# Reading the interface of a minibinder and a viral repeat protein

The starting design is a helical minibinder of 78 residues that lays its first two helices against the target, a repeat protein from Megamimivirinae.

Target sequence: MSSVFFQISPFNYLEASSTHSRYKDFALRIVTYKEDGMHFVYLPEVTIDELSILASILQAKILPNISNYRYLFY

Starting binder: SKEEEEKENKVLLRFFSSYVKFIELTKYAIDVIIFFLNLATGKYRKEMIKQSYEVIKNAKNKGYGWMLEKRVKEVEAQ

Structure prediction before any mutation:
């Protein structure tokens, strides 16, 4: 199963994964890395078109914010 | 374009509404809420702010409620 992750904040990610349905919908959830492990909030399924819209929004907004954390991963 | 902006905001509002409906307010949830508020525009952002105030009102942990309110007021002032 393939998933795409978009970082929202230091501890929160949006995960999109294929549902393998005949409608080719994608499952979405917010993944939060808390002190006691991973926690999930499941969101409505999206079409490929809606996922593309969301990905464009996230890429346009996340990249500048991620630059503030780049040095932390080296 | 205005058509693309409308489509984007509709998707954002749908996800925001679903997210806040079932969460327990924590410091981590505040970051997610503010992230979505900063992406939305126009009437959709205003609706998301309205829903954020309902989250504040219903917060079991009033400290997190107060923290979220402070962050939402900062967004409103932009």
């Amino acid at each position: 199963m393939s998933s795409v992750f978009f970082q929202i904040s230091p501890f929160n990610y949006l995960e999109a994964s294929s549902t393998h349905s005949r409608y080719k919908d994608f499952a979405l959830r917010i993944v939060t890395y808390k002190e006691d492990g991973m926690h999930f909030v499941y969101l409505p399924e999206v079409t490929i078109d809606e996922l593309s819209i969301l990905a464009s929004i996230l890429q346009a907004k996340i990249l500048p914010n991620i630059s503030n954390y780049r040095y932390l991963f080296y | 374009s205005k058509e693309e902006e409308e489509k984007e905001n509709k998707v954002l509002l749908r996800f925001f509404s679903s997210y806040v409906k079932f969460i327990e307010l924590t410091k981590y949830a505040i970051d997610v809420i503010i992230f979505f508020l900063n992406l939305a525009t126009g009437k959709y952002r205003k609706e998301m702010i309205k829903q954020s105030y309902e989250v504040i009102k219903n917060a079991k942990n009033k400290g997190y409620g107060w923290m979220l309110e402070k962050r939402v007021k900062e967004v409103e002032a932009q």

On binder helix 1, E8 and L12 lean on target I57, R14 forms a salt bridge with target E50, and F15 and Y19 cover a hydrophobic surface that includes target L28, I30, V41 and L54. On binder helix 2, Y28 and V32 sit by target N12, while F35 and L39 reach the target's helical residues from I57 to I62.

All structures and outcomes here are computed, so every statement about binding is a prediction rather than a measurement. Each round makes swaps in the binder and compares the result with the baseline, the best design so far.

## 1. D31S/L39D

On binder helix 2, D31 touches target S9, and L39 rests against target I57 and K61. What follows when they become serine and aspartate?

Prediction: The modelled interface holds steady, and the baseline stays. S31 hydrogen-bonds to target S9 and N12, while D39 still touches I57 and forms a salt bridge with K61. Binder E8 loses target I57, so polar gains may offset lost packing.

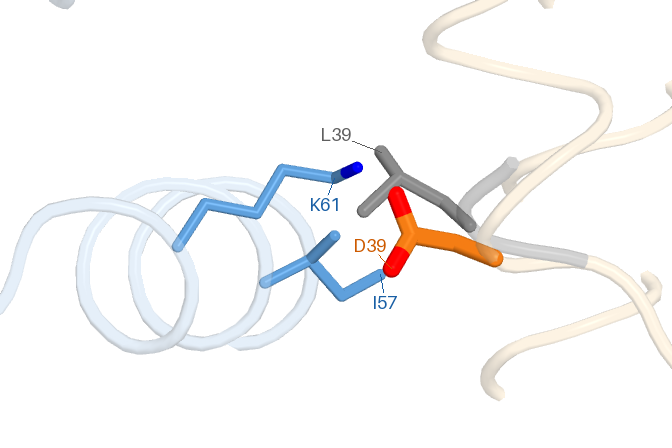
Close-up of L39D, with the old side chain in gray, the new one in orange, and target I57 and K61 in blue. Here and below, any dashes link polar atoms that lie close in one sampled model; the text goes by what most predictions agree on, which may be fewer bonds.

## 2. V32N

Binder V32, on helix 2, lies against target N12. How does a polar side chain of similar size fare?

Prediction: The modelled interface deteriorates sharply, and the swap is dropped. No reliable binding pose emerges, so the new contacts are unknown. Asparagine may be costly to bury where valine offers a nonpolar surface.

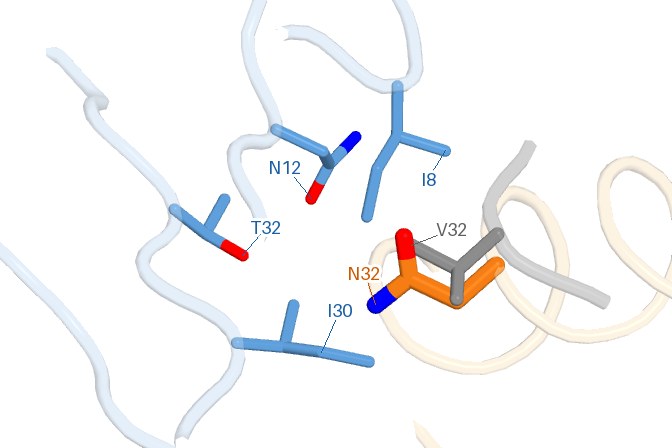
V32N beside target I8, N12, I30 and T32.

## 3. F22Q

Binder F22, on helix 1, makes no consistent contact with the target. What does glutamine do here?

Prediction: The modelled interface improves, and F22Q enters the baseline. Q22 touches target V41 and hydrogen-bonds to the backbone of Y42. Its amide probably satisfies an exposed backbone group on this strand, which phenylalanine cannot do.

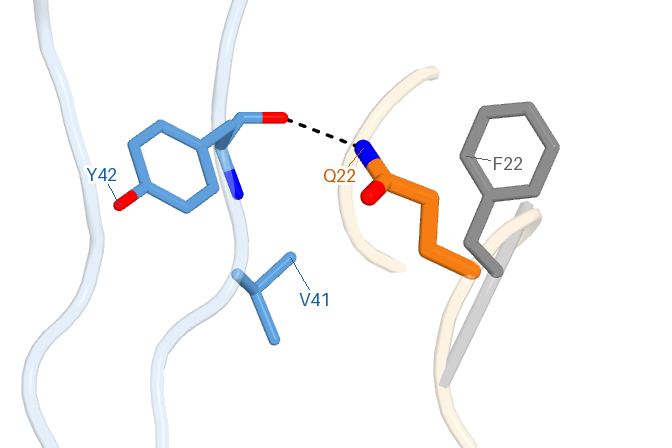
F22Q with target V41 and Y42.

## 4. Q22W

Binder Q22 now meets target V41 and the Y42 backbone. What if tryptophan takes its place?

Prediction: The modelled interface deteriorates, so Q22 stays. W22 lies against target H39 and V41, and binder Y19 gains target L43, but the backbone hydrogen bond is gone. In this baseline, the extra packing apparently does not repay that loss.

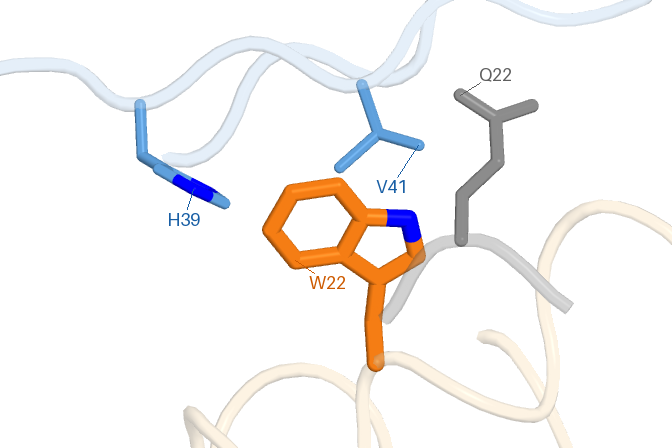
Q22W near target H39 and V41, with the old binder laid onto the new pose.

## 5. S18V/Y28N

Binder S18, on helix 1, touches target P44. Binder Y28 covers target F11, T32 and K34 and makes a backbone hydrogen bond with N12. What comes of swapping both?

Prediction: Together they make the modelled interface deteriorate, and neither is kept. V18 meets target L43, while N28 retains target N12 and T32 but loses F11 and K34. Elsewhere, binder R14, D31 and F35 gain interactions with target P44, S9 and F6, respectively. Losing the broad ring may outweigh these, though neither swap is tested alone.

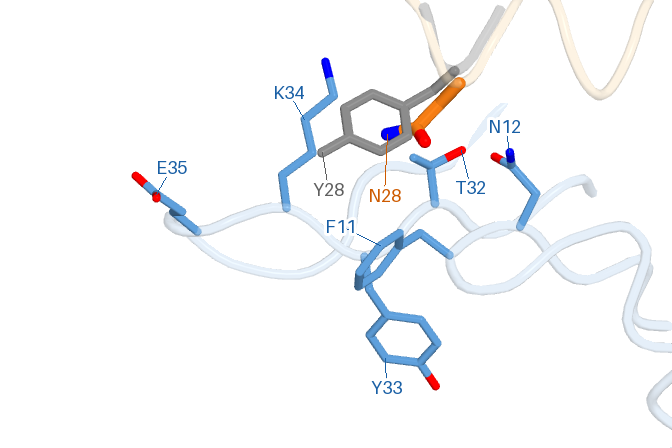
Y28N among target F11, N12, T32, Y33, K34 and E35.

## 6. F15L

Binder F15, on helix 1, sits among target L28, L43, V46 and L54. How does the smaller leucine compare?

Prediction: The modelled interface improves greatly, and F15L is carried forward. L15 keeps target L28, L43 and L54 but gives up V46, and binder Y19 gains target L43. A less bulky side chain may let the helix settle more comfortably.

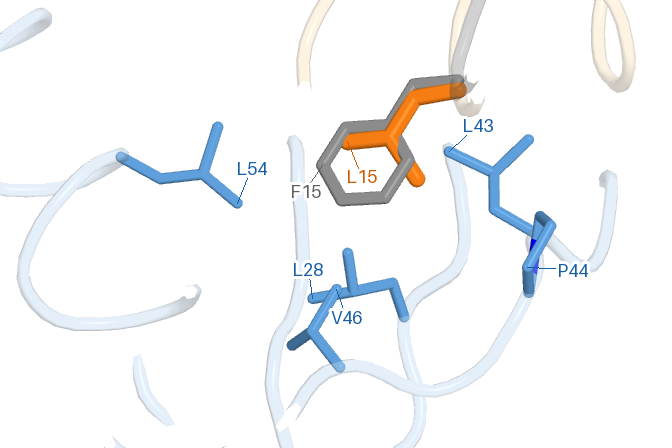
F15L amid target L28, L43, P44, V46 and L54.

## 7. V11L/T26D

Binder V11, on helix 1, touches target E50 and L54, while T26, in a binder loop, only grazes target K34. What do leucine and aspartate bring?

Prediction: With this pair the modelled interface improves, and both join the baseline. L11 adds target I53 to its contacts, and D26 forms a salt bridge with target K34. Longer hydrophobic reach and complementary charge could each help, but their contributions cannot be separated.

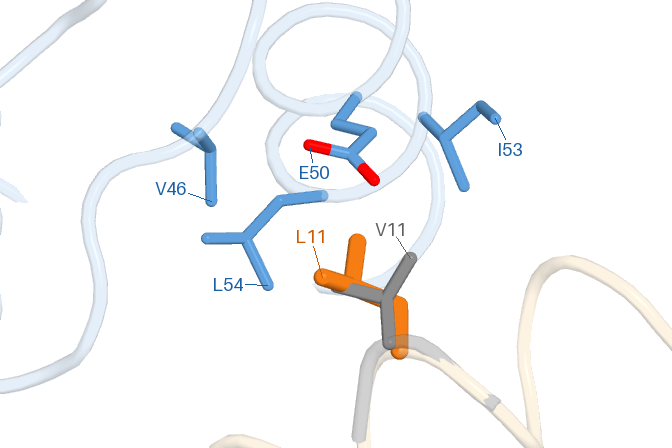
V11L next to target V46, E50, I53 and L54.

## 8. Q51E

Binder Q51, on helix 3, has no lasting target contact. Does a negative charge here matter?

Prediction: The modelled interface is essentially unchanged, and the baseline stands. E51 also finds no partner, probably because it lies away from the target.

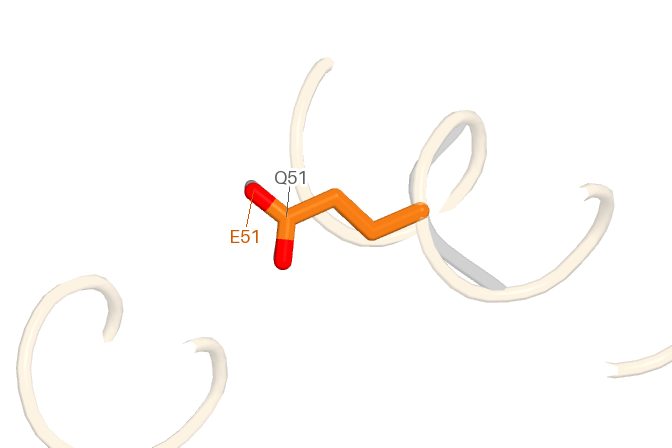
Q51E, with no target residue close enough to draw.

## 9. Q22W

Binder Q22 still engages target V41 and the Y42 backbone. How does tryptophan fare with L11, L15 and D26 in the binder?

Prediction: This time the modelled interface stays about level, and Q22 is retained. W22 only brushes target V41 and Y42. The intervening swaps may have made the design less dependent on the glutamine's hydrogen bond.

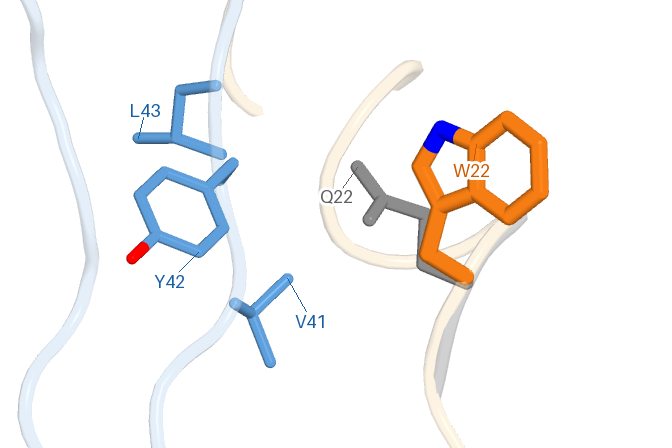
Q22W alongside target V41, Y42 and L43.

## 10. E47Q

Binder E47, on helix 3, has no regular partner on the target. What happens when its charge is removed?

Prediction: Little changes in the modelled interface, and the swap is left out. Q47 makes no stable contact either, suggesting that this charge contributes little.

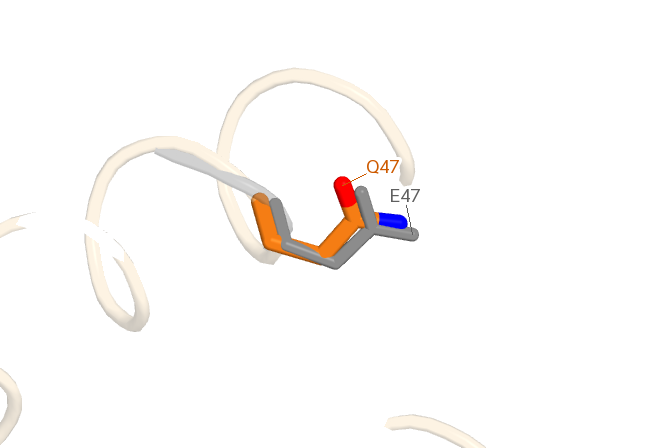
E47Q, with no target residue near enough to show.

## 11. S17R/V32I

Binder S17, on helix 1, lacks a consistent contact, while V32 now nestles against target I8, N12 and I30. What is the effect of enlarging both?

Prediction: The modelled interface remains much the same, so the baseline is kept. R17 finds no steady partner, and I32 touches the same residues as valine. Set beside V32N, this suggests that nonpolar character matters more at position 32 than exact size.

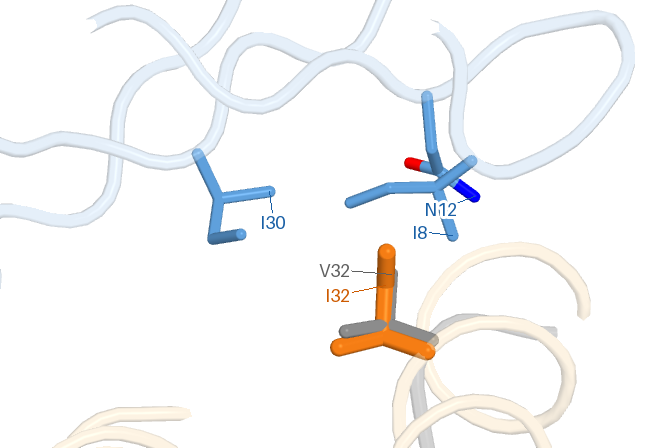
V32I against target I8, N12 and I30.

## 12. L11I

Binder L11 contacts target E50, I53 and L54. Does moving the branch point of its side chain make a difference?

Prediction: The modelled interface holds level, and L11 stays. I11 reaches the same residues, so this patch of target helix seems to accept either shape.

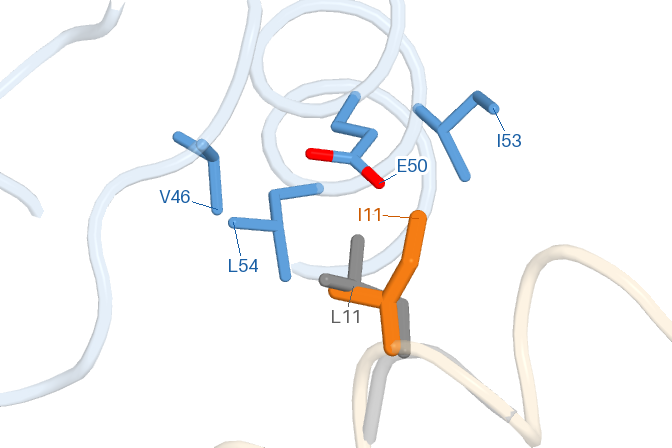
L11I with target V46, E50, I53 and L54.

## 13. L39M

Binder L39 rests on target I57 and K61. How does the more flexible methionine compare?

Prediction: No clear change appears in the modelled interface, and L39 remains. M39 keeps both partners, probably offering a similar nonpolar surface to the isoleucine and the lysine's carbon chain.

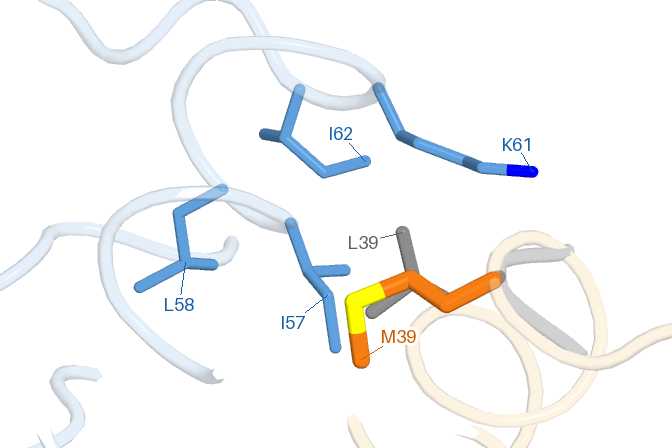
L39M near target I57, L58, K61 and I62.

## 14. Y28L/F35L

Binder Y28 touches target F11, T32 and K34 and hydrogen-bonds with N12 and E35. Binder F35 meets target I8, L58 and I62. What if both become leucine?

Prediction: The modelled interface comes out about even, and the baseline stands. L28 keeps target F11, T32 and the backbone bond with N12, while L35 keeps I8 and I62. Binder I23, K27 and V32 lose target V41, E35 and I30, respectively. The contacts do not explain why these losses cost so little.

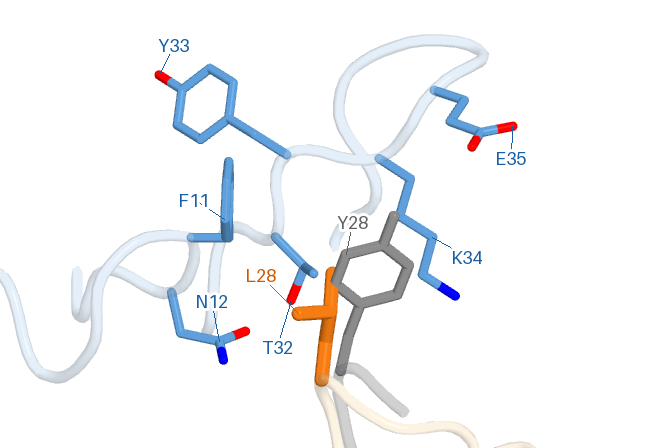
Y28L beside target F11, N12, T32, Y33, K34 and E35.

## 15. L12F

Binder L12, on helix 1, leans on target I57. What does an aromatic ring do here?

Prediction: The swap leaves the modelled interface about where it was and is not kept. F12 also touches target I57, while binder L39 loses that contact, so the ring may simply redistribute the packing.

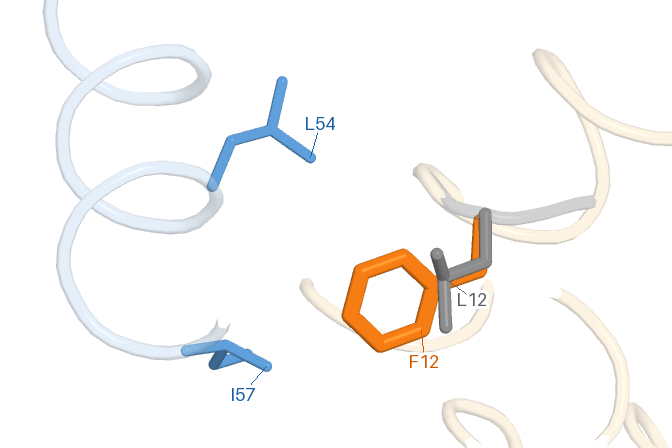
L12F by target L54 and I57.

## 16. Q51E/K73E

Neither binder Q51, on helix 3, nor K73, on helix 4, consistently touches the target. What results from making both acidic?

Prediction: The modelled interface shows no real shift, and the baseline stays. Neither glutamate gains a partner, so charge at these outlying positions seems to matter little.

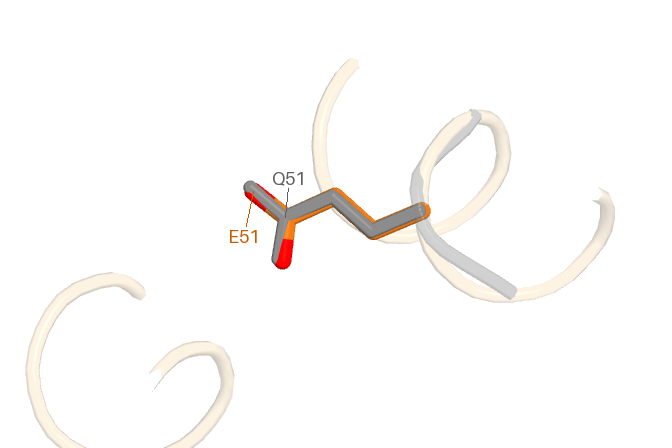
Q51E, without any target residue in drawing range.

## 17. Y28W

Binder Y28 spans target F11, T32 and K34, with hydrogen bonds to N12 and E35. How does a larger ring fare?

Prediction: The modelled interface neither improves nor deteriorates appreciably, and Y28 remains. W28 preserves all of these interactions except the bond to E35. Binder K27 loses its salt bridge with target E35, and binder V32 loses target I8. Covering target F11 and T32 may matter more than engaging E35.

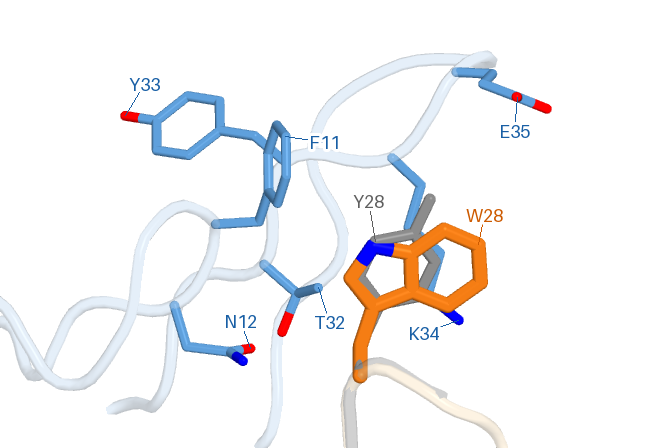
Y28W among target F11, N12, T32, Y33, K34 and E35.

## 18. Q22F

Binder Q22 touches target V41 and bonds to the Y42 backbone. What happens when the starting phenylalanine returns?

Prediction: The modelled interface is about the same, and Q22 is kept. F22 again has no stable contact. As in round 9, the glutamine's advantage seems to fade once the other retained swaps are present.

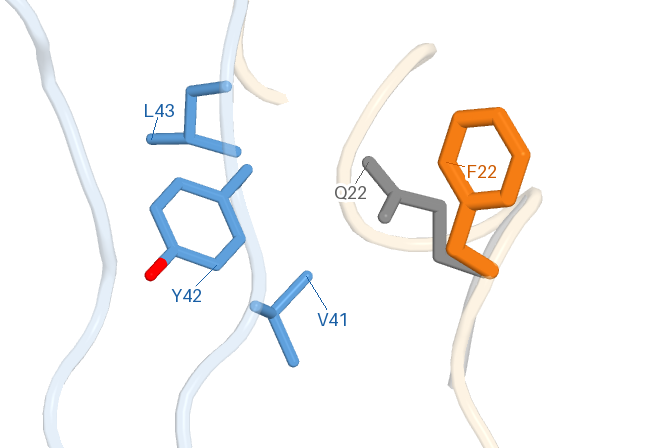
Q22F with target V41, Y42 and L43.

## 19. L15E

Binder L15 sits against target L28, L43 and L54. What does a charged glutamate do in its place?

Prediction: The modelled interface stays roughly level, and L15 remains. E15 touches target P44 instead of the leucines, and binder R14 comes close to the like-charged target K24. Both changes look unfavorable, so the contacts do not account for this outcome.

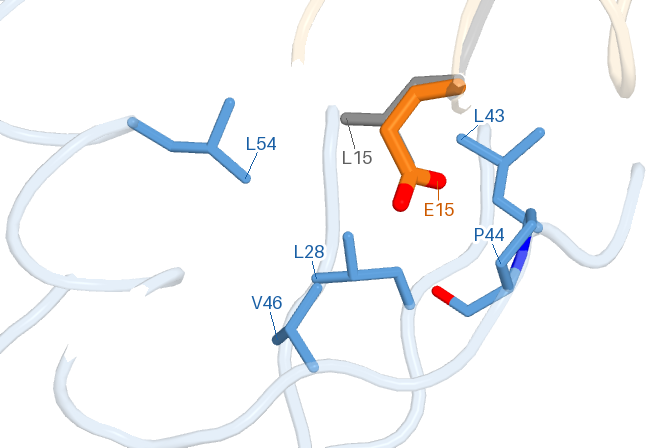
L15E amid target L28, L43, P44, V46 and L54.

## The best design

The best design overall is the baseline set in round 7, carrying V11L/F15L/F22Q/T26D. Its modelled interface is greatly improved over the start and is predicted with confidence.

Final binder: SKEEEEKENKLLLRLFSSYVKQIELDKYAIDVIIFFLNLATGKYRKEMIKQSYEVIKNAKNKGYGWMLEKRVKEVEAQ

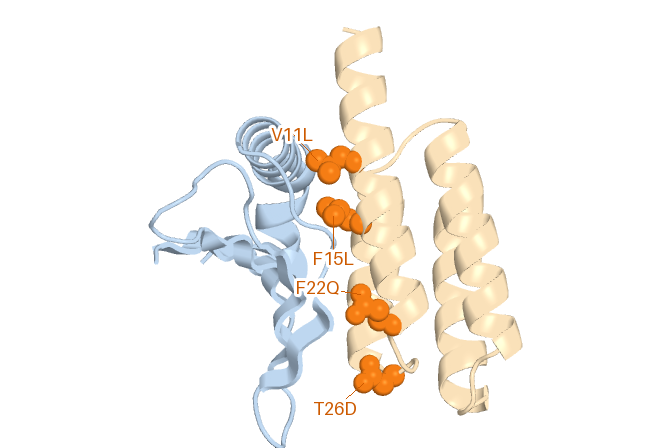
The whole final complex, with the target in pale blue, the binder in pale orange, and side chains that differ from the start as orange spheres.

## What this target wants from a binder

The predictions favor a hydrophobic face on two helices, edged with polar partners. On binder helix 1, leucine or isoleucine at position 11 reaches target I53 and L54, and Y19 covers target I30, V41 and L43. Leucine in place of phenylalanine at 15 gives the largest predicted gain. Since glutamate is also tolerated there, avoiding the bulky ring may matter more than leucine's own contacts.

On binder helix 2, the predictions favor valine or isoleucine at 32, facing target I8, N12 and I30. Position 28 accepts tyrosine, tryptophan or leucine over target F11 and T32. Phenylalanine or leucine serves at 35, and position 39 is permissive.

At the edges, binder Q22 bonds to the target's Y42 backbone, although its predicted benefit appears only in the earlier baselines. Binder R14, D26 and K27 pair with the opposite charges of target E50, K34 and E35, but none of these positions is swapped alone.

The predictions argue most strongly against asparagine at binder position 32 and phenylalanine at 15, and also against S18V/Y28N as a pair. The charge swaps tried on helices 3 and 4 offer no predicted gain.